# Substitutions in a minibinder against tRNA pseudouridine synthase A

The target was tRNA pseudouridine synthase A from Chloroflexota, possibly a single domain of the enzyme.

Target sequence: MEERTVHSTDDDSDGATGGQPWRAALLVEYEGTRYAGFQLQVEDPTIQGELEQALAKFTGQGSRVRGASRTDSGAHAKGQVVDFLTSTQHPLEKFAPAMNFHLPEDINVLEAYRVDQDFNSRRCALSRTYQYSILNRLSPSPLRRLTHLWVREPLDVARMNEAAQLLVGTHDFRLLAVGHPEDRSAVRNVMRWDVTRNGDTVVIECESNGFMKQQIRKSNGILVEIGRGKYPVEKITQALEGNPGETPLLSAHGLCLISVKYPSSTRFGPE

Starting binder: SEKVEKLQKEALKKLAGLDPNTKMGKNYIKQIEVMKKEMEALLEGIKDPMQKYDLKQFIEDIDDDLNNGYFN

Co-folded model of the target and the binder:
């Protein structure tokens, strides 16, 4: 029997090749202006791509990263959850600082977890909560230009919130989403959709078990037009029922993934 | 492998800006489904668990794209 002559190919000098596989999850914050969304693409920079590169530099071995929600190009996150399989022997407490050392300043790991081998950040999630932020005043704001949609016209927030309640529940959202296949269900369960004002800031917050492409930004586009007084509250019902008319698509920079909710029973593994 | 990477890159190109309800988009979906089946077949032969996981995840992403799931 011939002995292997290249022992250095199994050498764990890069730290990734010696351990048993285990599943990690990360809580991730990002300012998404520079990115073509979360989901990996061939050429454009993405949140997934940056996380995968940093992980490869930290552990010495590439891993495919899965995200709970695939945020739009230019959208932000305060509480994205990602998961991946790794064989690294690095202790869990090293993940956040080591990843952040390799990440650009607009992407940051807040926490790291050991999770069950079959944990799936996307499929195990009960819901996603998003906020859309609007600066509602006469002048724009340089300090909020990357995170708030500027709307100069006064918004009737009470009417916007009344209309938003018509989005709550189980509906076919086909006409409030982009690129949905004709032969697939567009029925989604929206748990809440609330519009509130604090000074010159208007926030639209929504929670659902899952959103379709651009669903939040198209729906909020109608709400903003209702707030401007252009449409009656019933425009939401008309859009859901097959007559949306022209619906503005709000810019992604006002959109932020706030959090992802999981069953309390899905968090397993050593602390 | 080089074959897996080529399939993944080609699938990503066809998914970019895909409109599933046009004639071109429906043709791209047929091609993506063929590439997905090819990747599933290659998956059976992958022994490295990390490489196997990476390809499984990519296939799952294709399915989620085609079902318009988990966006914004």
């Amino acid at each position: 029997m011939e002995e292997r002559t290249v022992h250095s190919t199994d050498d764990d000098s890069d730290g990734a090749t010696g351990g048993q596989p285990w599943r990690a999850a990360l809580l991730v914050e990002y300012e998404g202006t520079r990115y073509a969304g979360f989901q990996l693409q061939v050429e454009d920079p993405t949140i997934q791509g940056e996380l995968e590169q940093a992980l490869a530099k930290f552990t010495g071995q590439g891993s495919r990263v899965r995200g709970a929600s695939r945020t739009d190009s230019g959208a932000h996150a305060k509480g994205q959850v990602v998961d991946f399989l790794t064989s690294t022997q690095h202790p869990l407490e090293k993940f956040a600082p080591a990843m952040n050392f390799h990440l650009p300043e607009d992407i940051n790991v807040l926490e790291a977890y050991r999770v069950d081998q079959d944990f799936n950040s996307r499929r195990c999630a009960l819901s996603r909560t998003y906020q859309y932020s609007i600066l509602n005043r006469l002048s724009p704001s340089p300090l909020r230009r990357l995170t708030h949609l500027w709307v100069r016209e006064p918004l009737d927030v009470a009417r916007m919130n009344e209309a938003a309640q018509l989005l709550v529940g189980t509906h076919d959202f086909r006409l409030l989403a982009v690129g949905h296949p004709e032969d697939r269900s567009a029925v989604r369960n929206v748990m809440r959709w609330d519009v509130t004002r604090n000074g010159d800031t208007v926030v639209i917050e929504c929670e659902s078990n899952g959103f379709m492409k651009q669903q939040i930004r198209k729906s909020n586009g109608i709400l903003v037009e209702i707030g401007r007084g252009k449409y009656p509250v019933e425009k939401i019902t008309q859009a859901l029922e097959g007559n949306p008319g022209e619906t503005p698509l709000l810019s992604a920079h006002g959109l932020c993934l706030i959090s992802v909710k999981y069953p309390s029973s899905t968090r397993f593994g050593p602390e | 492998s080089e074959k897996v990477e080529k399939l993944q890159k080609e699938a990503l190109k066809k998914l970019a800006g895909l409109d599933p309800n046009t004639k071109m988009g429906k043709n791209y979906i047929k091609q993506i489904e063929v590439m997905k089946k090819e990747m599933e077949a290659l998956l059976e032969g992958i022994k490295d668990p990390m490489q196997k996981y990476d390809l499984k995840q990519f296939i799952e992403d294709i399915d989620d794209d085609l079902n318009n799931g988990y966006f914004n």

All structures and effects were computed rather than measured, with each outcome drawn from a comparison of predicted interfaces.

## Step 1: E60L and N72E

With E60L and N72E, predicted affinity was far lower than for the starting binder, which remained the parent sequence. In helix 3, E60 had formed salt bridges with target R66 and R123 and a hydrogen bond with N120; leucine made no lasting contact. The terminal N72 had nestled against target Y130, F211, Q214 and I216, whereas glutamate only grazed Q41 and K213. Either loss could have contributed.

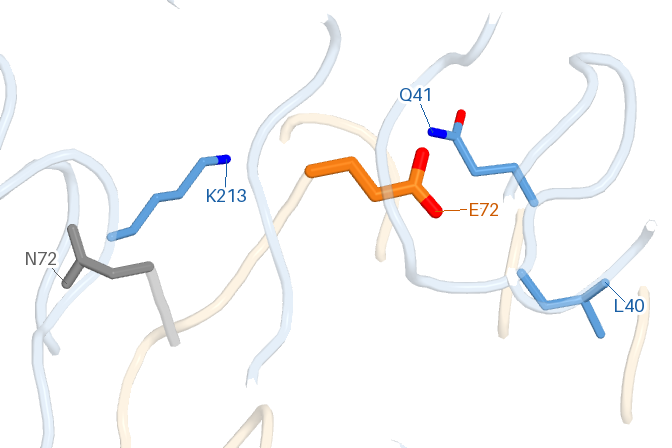
N72E with target L40, Q41 and K213, the old binder overlaid on the new pose (old side chain gray, new orange, target blue). In every panel, a dashed line is a polar contact in that particular model; the text goes by what most predictions agree on, which may be fewer bonds.

## Step 2: L12S and Y70H

L12S and Y70H were expected to reduce affinity sharply. L12 in helix 1 had rested against target L40 and V42, and Y70 in the C-terminal loop against target R122, R123 and R128. Both replacements offered less nonpolar surface, but the variant could not be placed reliably, so its contacts were unknown.

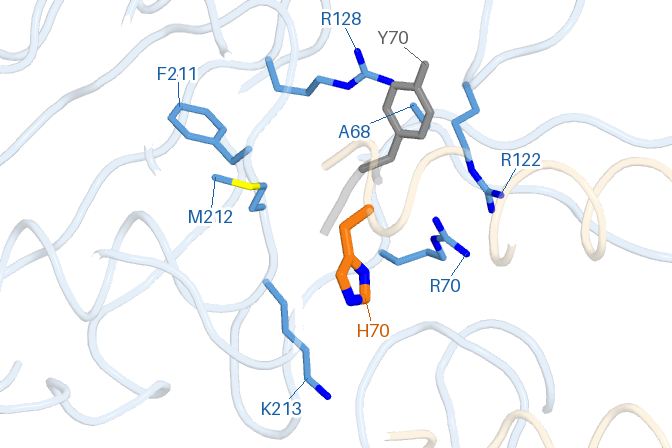
Y70H with target R70, R122, R128 and F211.

## Step 3: N21L and D54Q

The binder carrying N21L and D54Q was much less likely to bind, by the model. The loop residue N21 had hydrogen-bonded to the backbone of target H180 and E182, which a leucine side chain cannot do. D54 in helix 3 had lain against target S63 and R64. No dependable binding geometry emerged to show which substitution mattered.

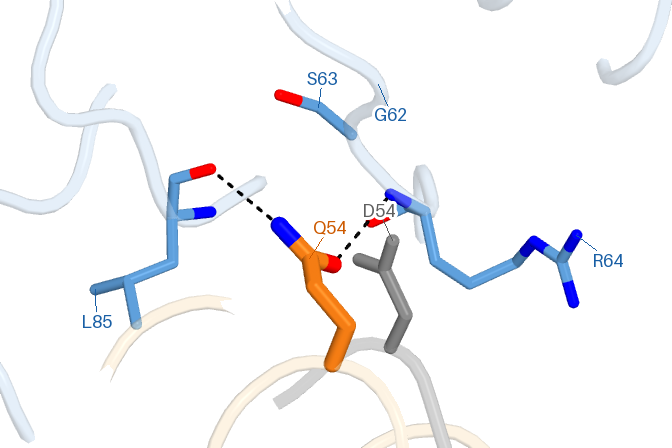
D54Q with target G62, S63, R64 and L85.

## Step 4: L66D and N67V

Computed binding went down steeply with L66D and N67V. Near the end of helix 3, L66 had only brushed target P181 and R184, while N67 had hydrogen-bonded to R184. Valine cannot make that side-chain bond, and both new residues tend to weaken helices. These explanations remained tentative because the variant's placement was uncertain.

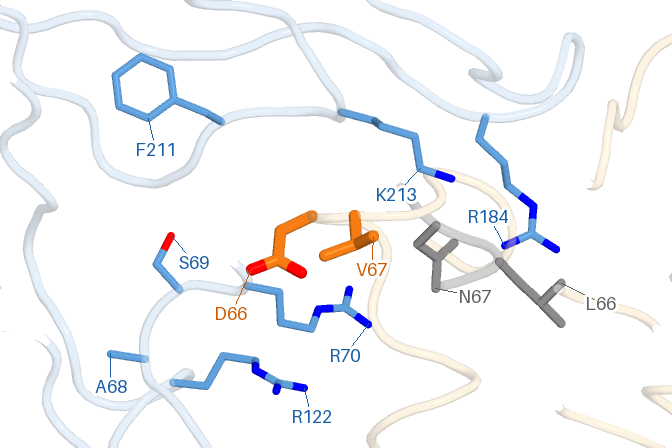
L66D and N67V overlaid on the earlier pose, with target R70, R122, R184 and K213.

## Step 5: F58I and E60Y

F58I with E60Y was predicted to bind far worse, and the model found no convincing arrangement for the complex. F58 had made only marginal contact with target R64. As in step 1, the E60 carboxylate was removed from between target R66 and R123, suggesting that its charge mattered, although neither step changed it alone.

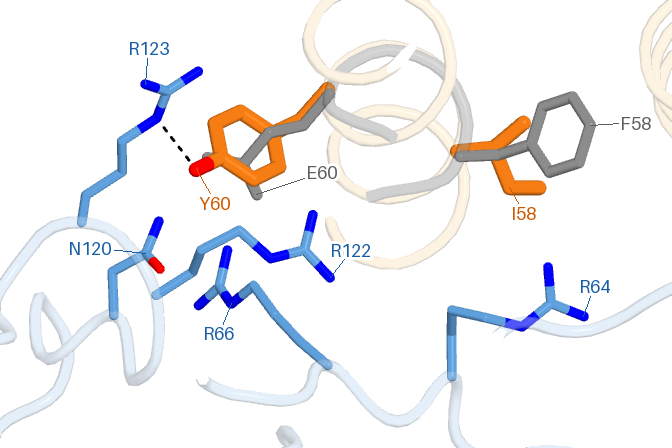
E60Y and F58I with target R64, R66, N120, R122 and R123.

## Step 6: L12F and D54Q

Predicted affinity was lower with L12F and D54Q. Phenylalanine retained the leucine's contacts with target L40 and V42 and added Q41. Glutamine at 54, however, gave up the aspartate's hold on target S63 and R64 and merely skimmed G62 and L85. The binder shifted, and its D61 lost a hydrogen bond to target Q39. The extra contact in helix 1 apparently did not compensate.

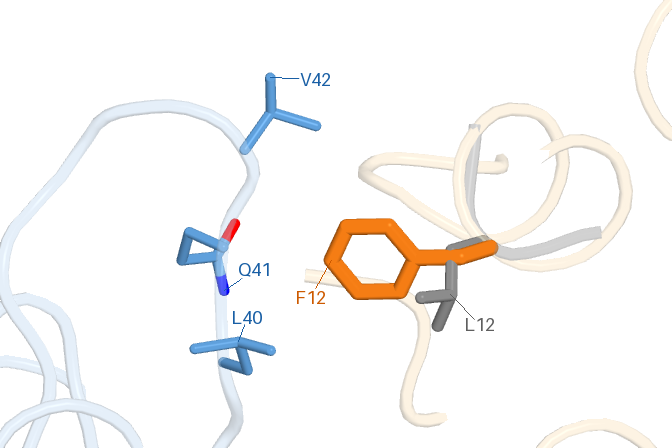
L12F with target L40, Q41 and V42, the old binder overlaid on the new pose.

## Step 7: K9Y and D61N

Combining K9Y and D61N made computed binding go down markedly. K9 in helix 1 had leaned on target V42, and D61 in helix 3 had bonded to target Q39 and R122. Asparagine can hydrogen-bond but cannot form the salt bridge with R122, a plausible cost that the poorly defined complex could not confirm.

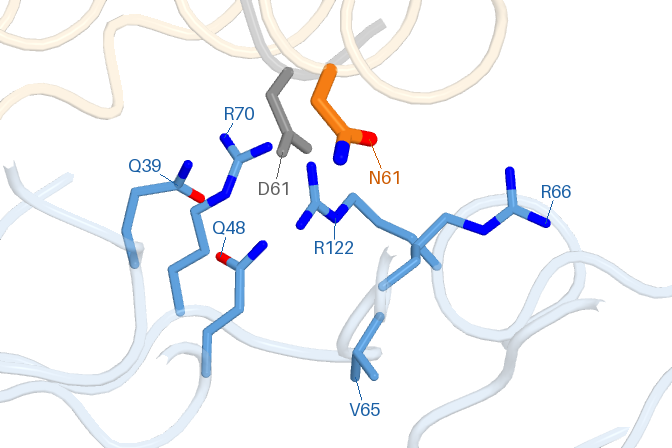
D61N with target Q39, R66, R70 and R122.

## Step 8: L12V and Y53A

L12V and Y53A were expected to reduce affinity. The shorter valine touched target Q41 and V42 but no longer reached L40. In helix 3, Y53 had covered target L85, which alanine scarcely met. Trimming these side chains probably left less surface buried, and binder D61 again lost its bond to target Q39.

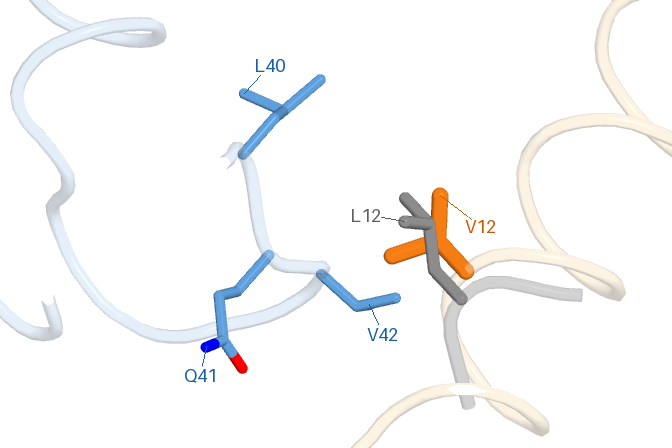
L12V with target L40, Q41 and V42.

## Step 9: Y53F and D64N

With Y53F and D64N, the binder was predicted to bind much worse. Position 53 lost only a hydroxyl group from the ring that had contacted target L85. D64, also in helix 3, lost the charge that had paired with target R122 and R123. The predicted complex was too uncertain to assign the effect to either.

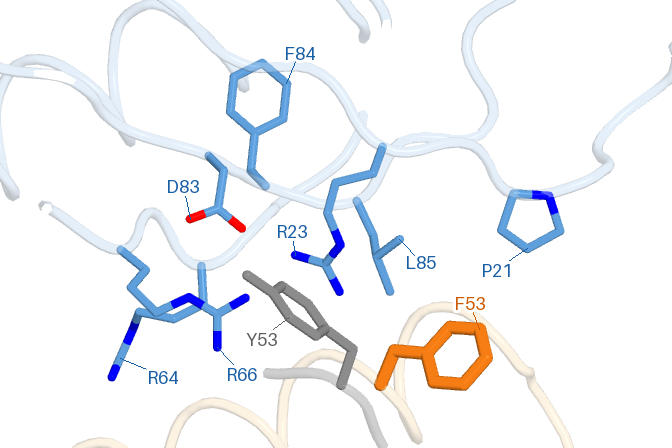
Y53F with target R23, R64, R66 and L85.

## Step 10: Y53F and D65N

Y53F paired with D65N also gave far lower predicted affinity. Phenylalanine kept the contact with target L85, while the salt bridge from binder D65 to target R70 became a neutral hydrogen bond. Binder D64 lost its backbone bond to that arginine too. Weaker attraction to R70 was a reasonable explanation, but Y53F was common to this step and step 9 and could have contributed to both.

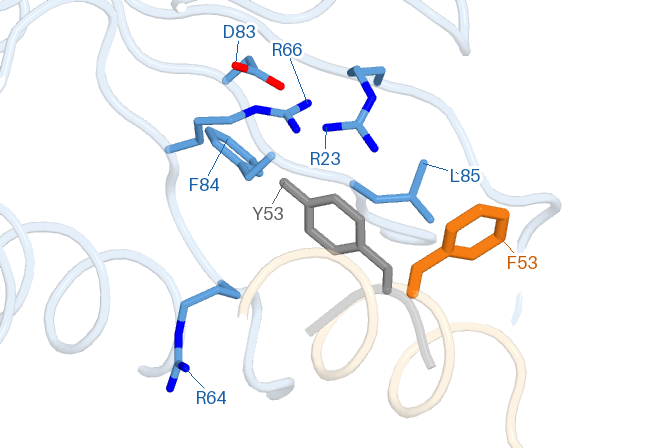
Y53F with target R23, D83, F84 and L85.

## Step 11: K9S and L12F

By the model, K9S and L12F made the binder less likely to bind. Serine did not maintain the lysine's contact with target V42, although F12 again spanned L40, Q41 and V42. Binder Q57 and N68 gained hydrogen bonds, while D61 and D64 lost theirs to target Q39 and R70, respectively. These mixed changes pointed to no single cause.

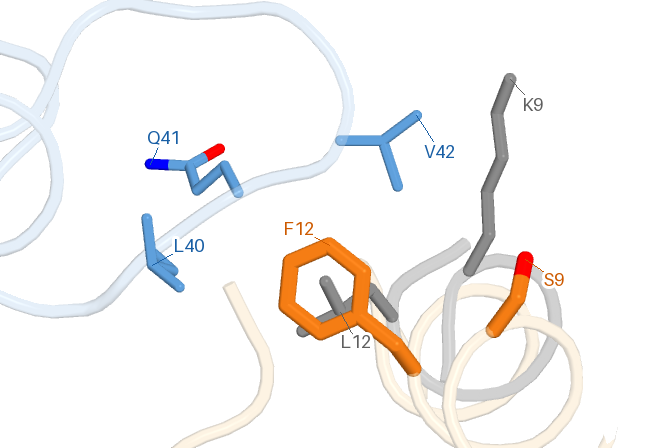
L12F and K9S with target L40, Q41 and V42.

## Step 12: L66N and N67Q

L66N and N67Q were expected to reduce affinity substantially. Position 66 stayed peripheral, now just reaching target R70. The longer glutamine at 67 lay against target P181 instead of hydrogen-bonding to R184. Neighboring binder N68 lost its contacts with target V178, M212 and K213, suggesting that the end of helix 3 had become less well seated.

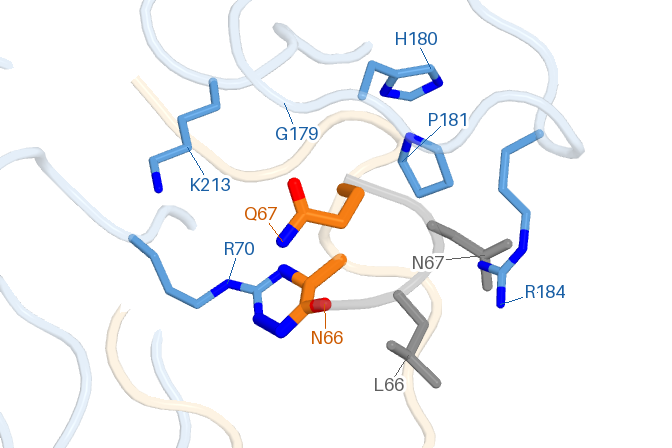
N67Q and L66N with target R70, P181, R184 and K213.

## Step 13: Y53D and N67D

Predicted affinity was higher with Y53D and N67D, and this variant became the parent sequence. Aspartate at 53 preserved the tyrosine's contact with target L85 and added a salt bridge to R23. Position 67 traded its hydrogen bond with target R184 for one from its own backbone to R188. Binder E33 and D54 also gained salt bridges, to target R184 and R64, respectively. Added negative charge probably suited this arginine-rich surface, though the two substitutions were not separated.

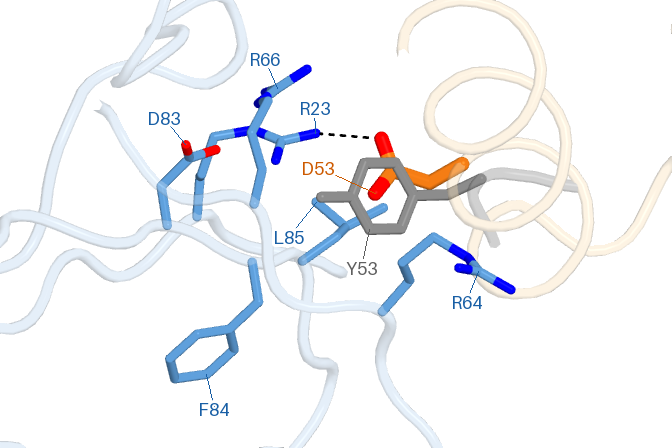
Y53D with target R23, R64, R66 and L85.

## Step 14: F58W and D64K

On the new parent sequence, computed binding went down drastically with F58W and D64K. F58 had come to rest against target R64, and tryptophan added bulk there. Lysine reversed the charge of binder D64, which had paired with target R122 and R123. Repulsion was plausible, but no trustworthy pose was obtained.

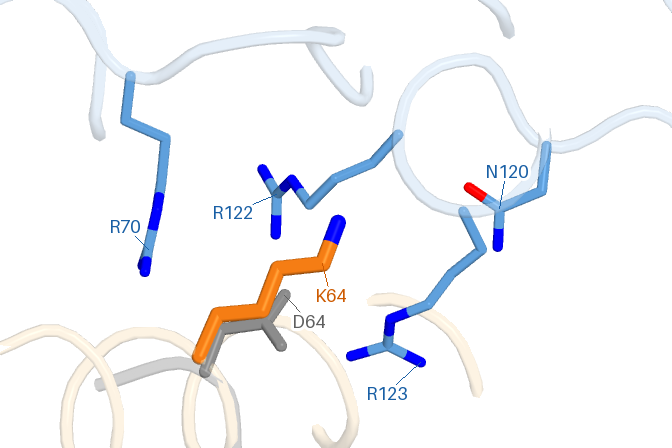
D64K overlaid on the earlier pose, with target R70, N120, R122 and R123.

## Step 15: Y70R and F71Y

Y70R and F71Y left predicted affinity essentially unchanged, and the parent sequence was retained. The new arginine lost the tyrosine's contacts and sat near the like-charged target R188. Y71 left the phenylalanine's site at target R70 and K213 and settled against R122, R123 and R128, roughly where binder Y70 had been. The loop seemed to compensate by supplying a different aromatic ring.

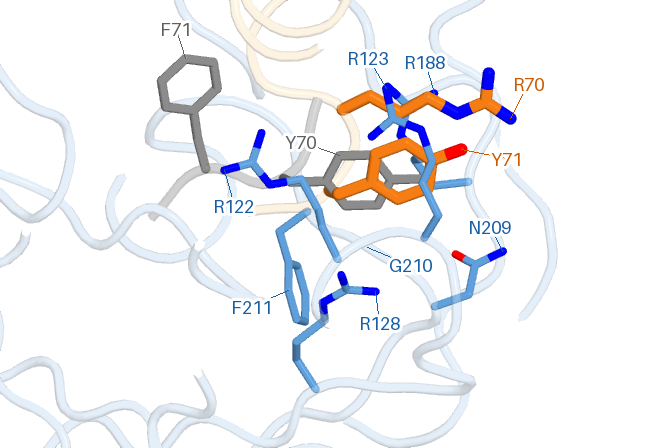
F71Y and Y70R with target R122, R123, R128 and R188, the old binder overlaid on the new pose.

## Step 16: D53E and Y70E

The variant with D53E and Y70E was predicted to bind worse than the parent sequence. E53 kept the contacts with target R23 and L85. E70 preserved the tyrosine's contacts, added target G210 and formed a salt bridge with R128. Meanwhile, binder D67, N68 and F71 lost interactions with target R188, M212 and F211, respectively. The substituted residues' own contacts did not explain the decline.

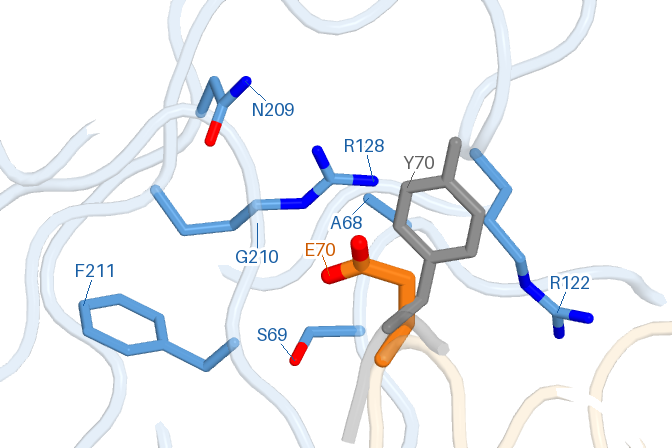
Y70E with target R122, R128, G210 and F211.

## Step 17: D54Y and Q57I

D54Y and Q57I were expected to enhance affinity, and both were kept. Tyrosine gave up the aspartate's salt bridge with target R64 but hydrogen-bonded to that residue and spread across G62, S63 and R64. Isoleucine lost the glutamine's hydrogen bonds to the target backbone while staying against R64 and R66. Binder D61 also gained a salt bridge to target R70. Arginine side chains have nonpolar stems, so broader packing may have outweighed the lost polar bonds, although neither substitution was tested alone.

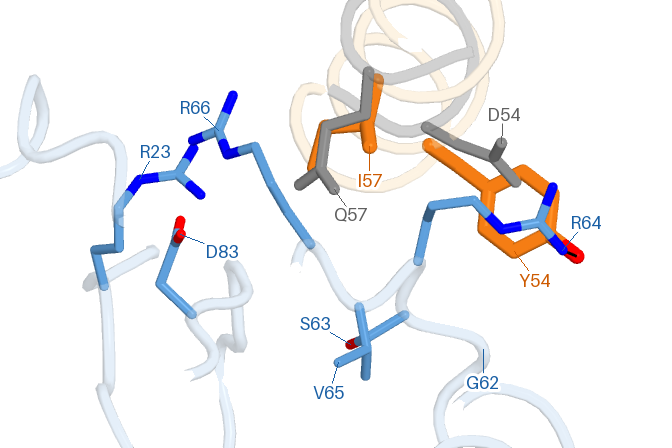
Q57I and D54Y with target G62, S63, R64 and R66.

## Final design

The best design carried Y53D, D54Y, Q57I and N67D. It had a confidently modelled interface and was predicted to bind far better than the starting binder.

Final sequence: SEKVEKLQKEALKKLAGLDPNTKMGKNYIKQIEVMKKEMEALLEGIKDPMQKDYLKIFIEDIDDDLDNGYFN

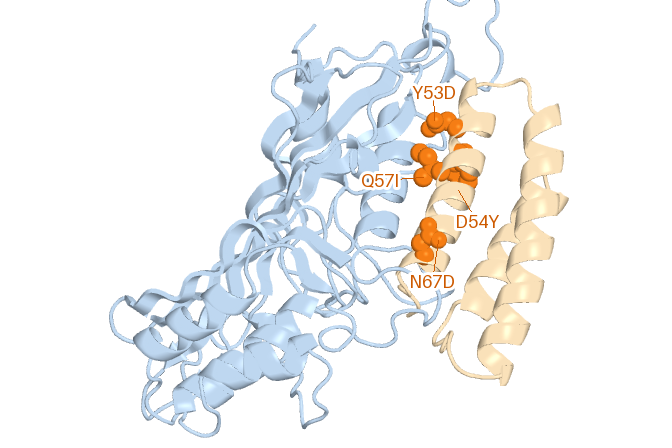
The final complex, with the target pale blue, the binder pale orange and side chains that differ from the start as orange spheres.

## What the predictions favor

The predictions favored an acidic helix 3 facing the target's arginines. In the final complex, binder D53 paired with target R23, E60 with R66, D61 with R70 and R122, D65 with R70, and D67 with R184. Alongside these charges, the model favored an aromatic residue able to hydrogen-bond at binder position 54 and a nonpolar one at 57, covering target G62 to R64 and R66. Binder M50 added nonpolar contact with target L85 and T86.

At the edges, binder N21 and K26 provided polar contacts with target H180 and E182, K13 met target V42, and N68 bonded to target R188. An aromatic residue at binder position 70 or 71 appeared useful, with some freedom in its placement.

The predictions argued against removing the carboxylates at binder positions 60, 61, 64 and 65, although D64 made no steady contact in the final complex. Variants that replaced L12 or L66 also fared worse, and extra negative charge was not always rewarded, as those containing L66D, Y70E or N72E showed. Because every step combined two substitutions, these preferences remained inferences about individual positions.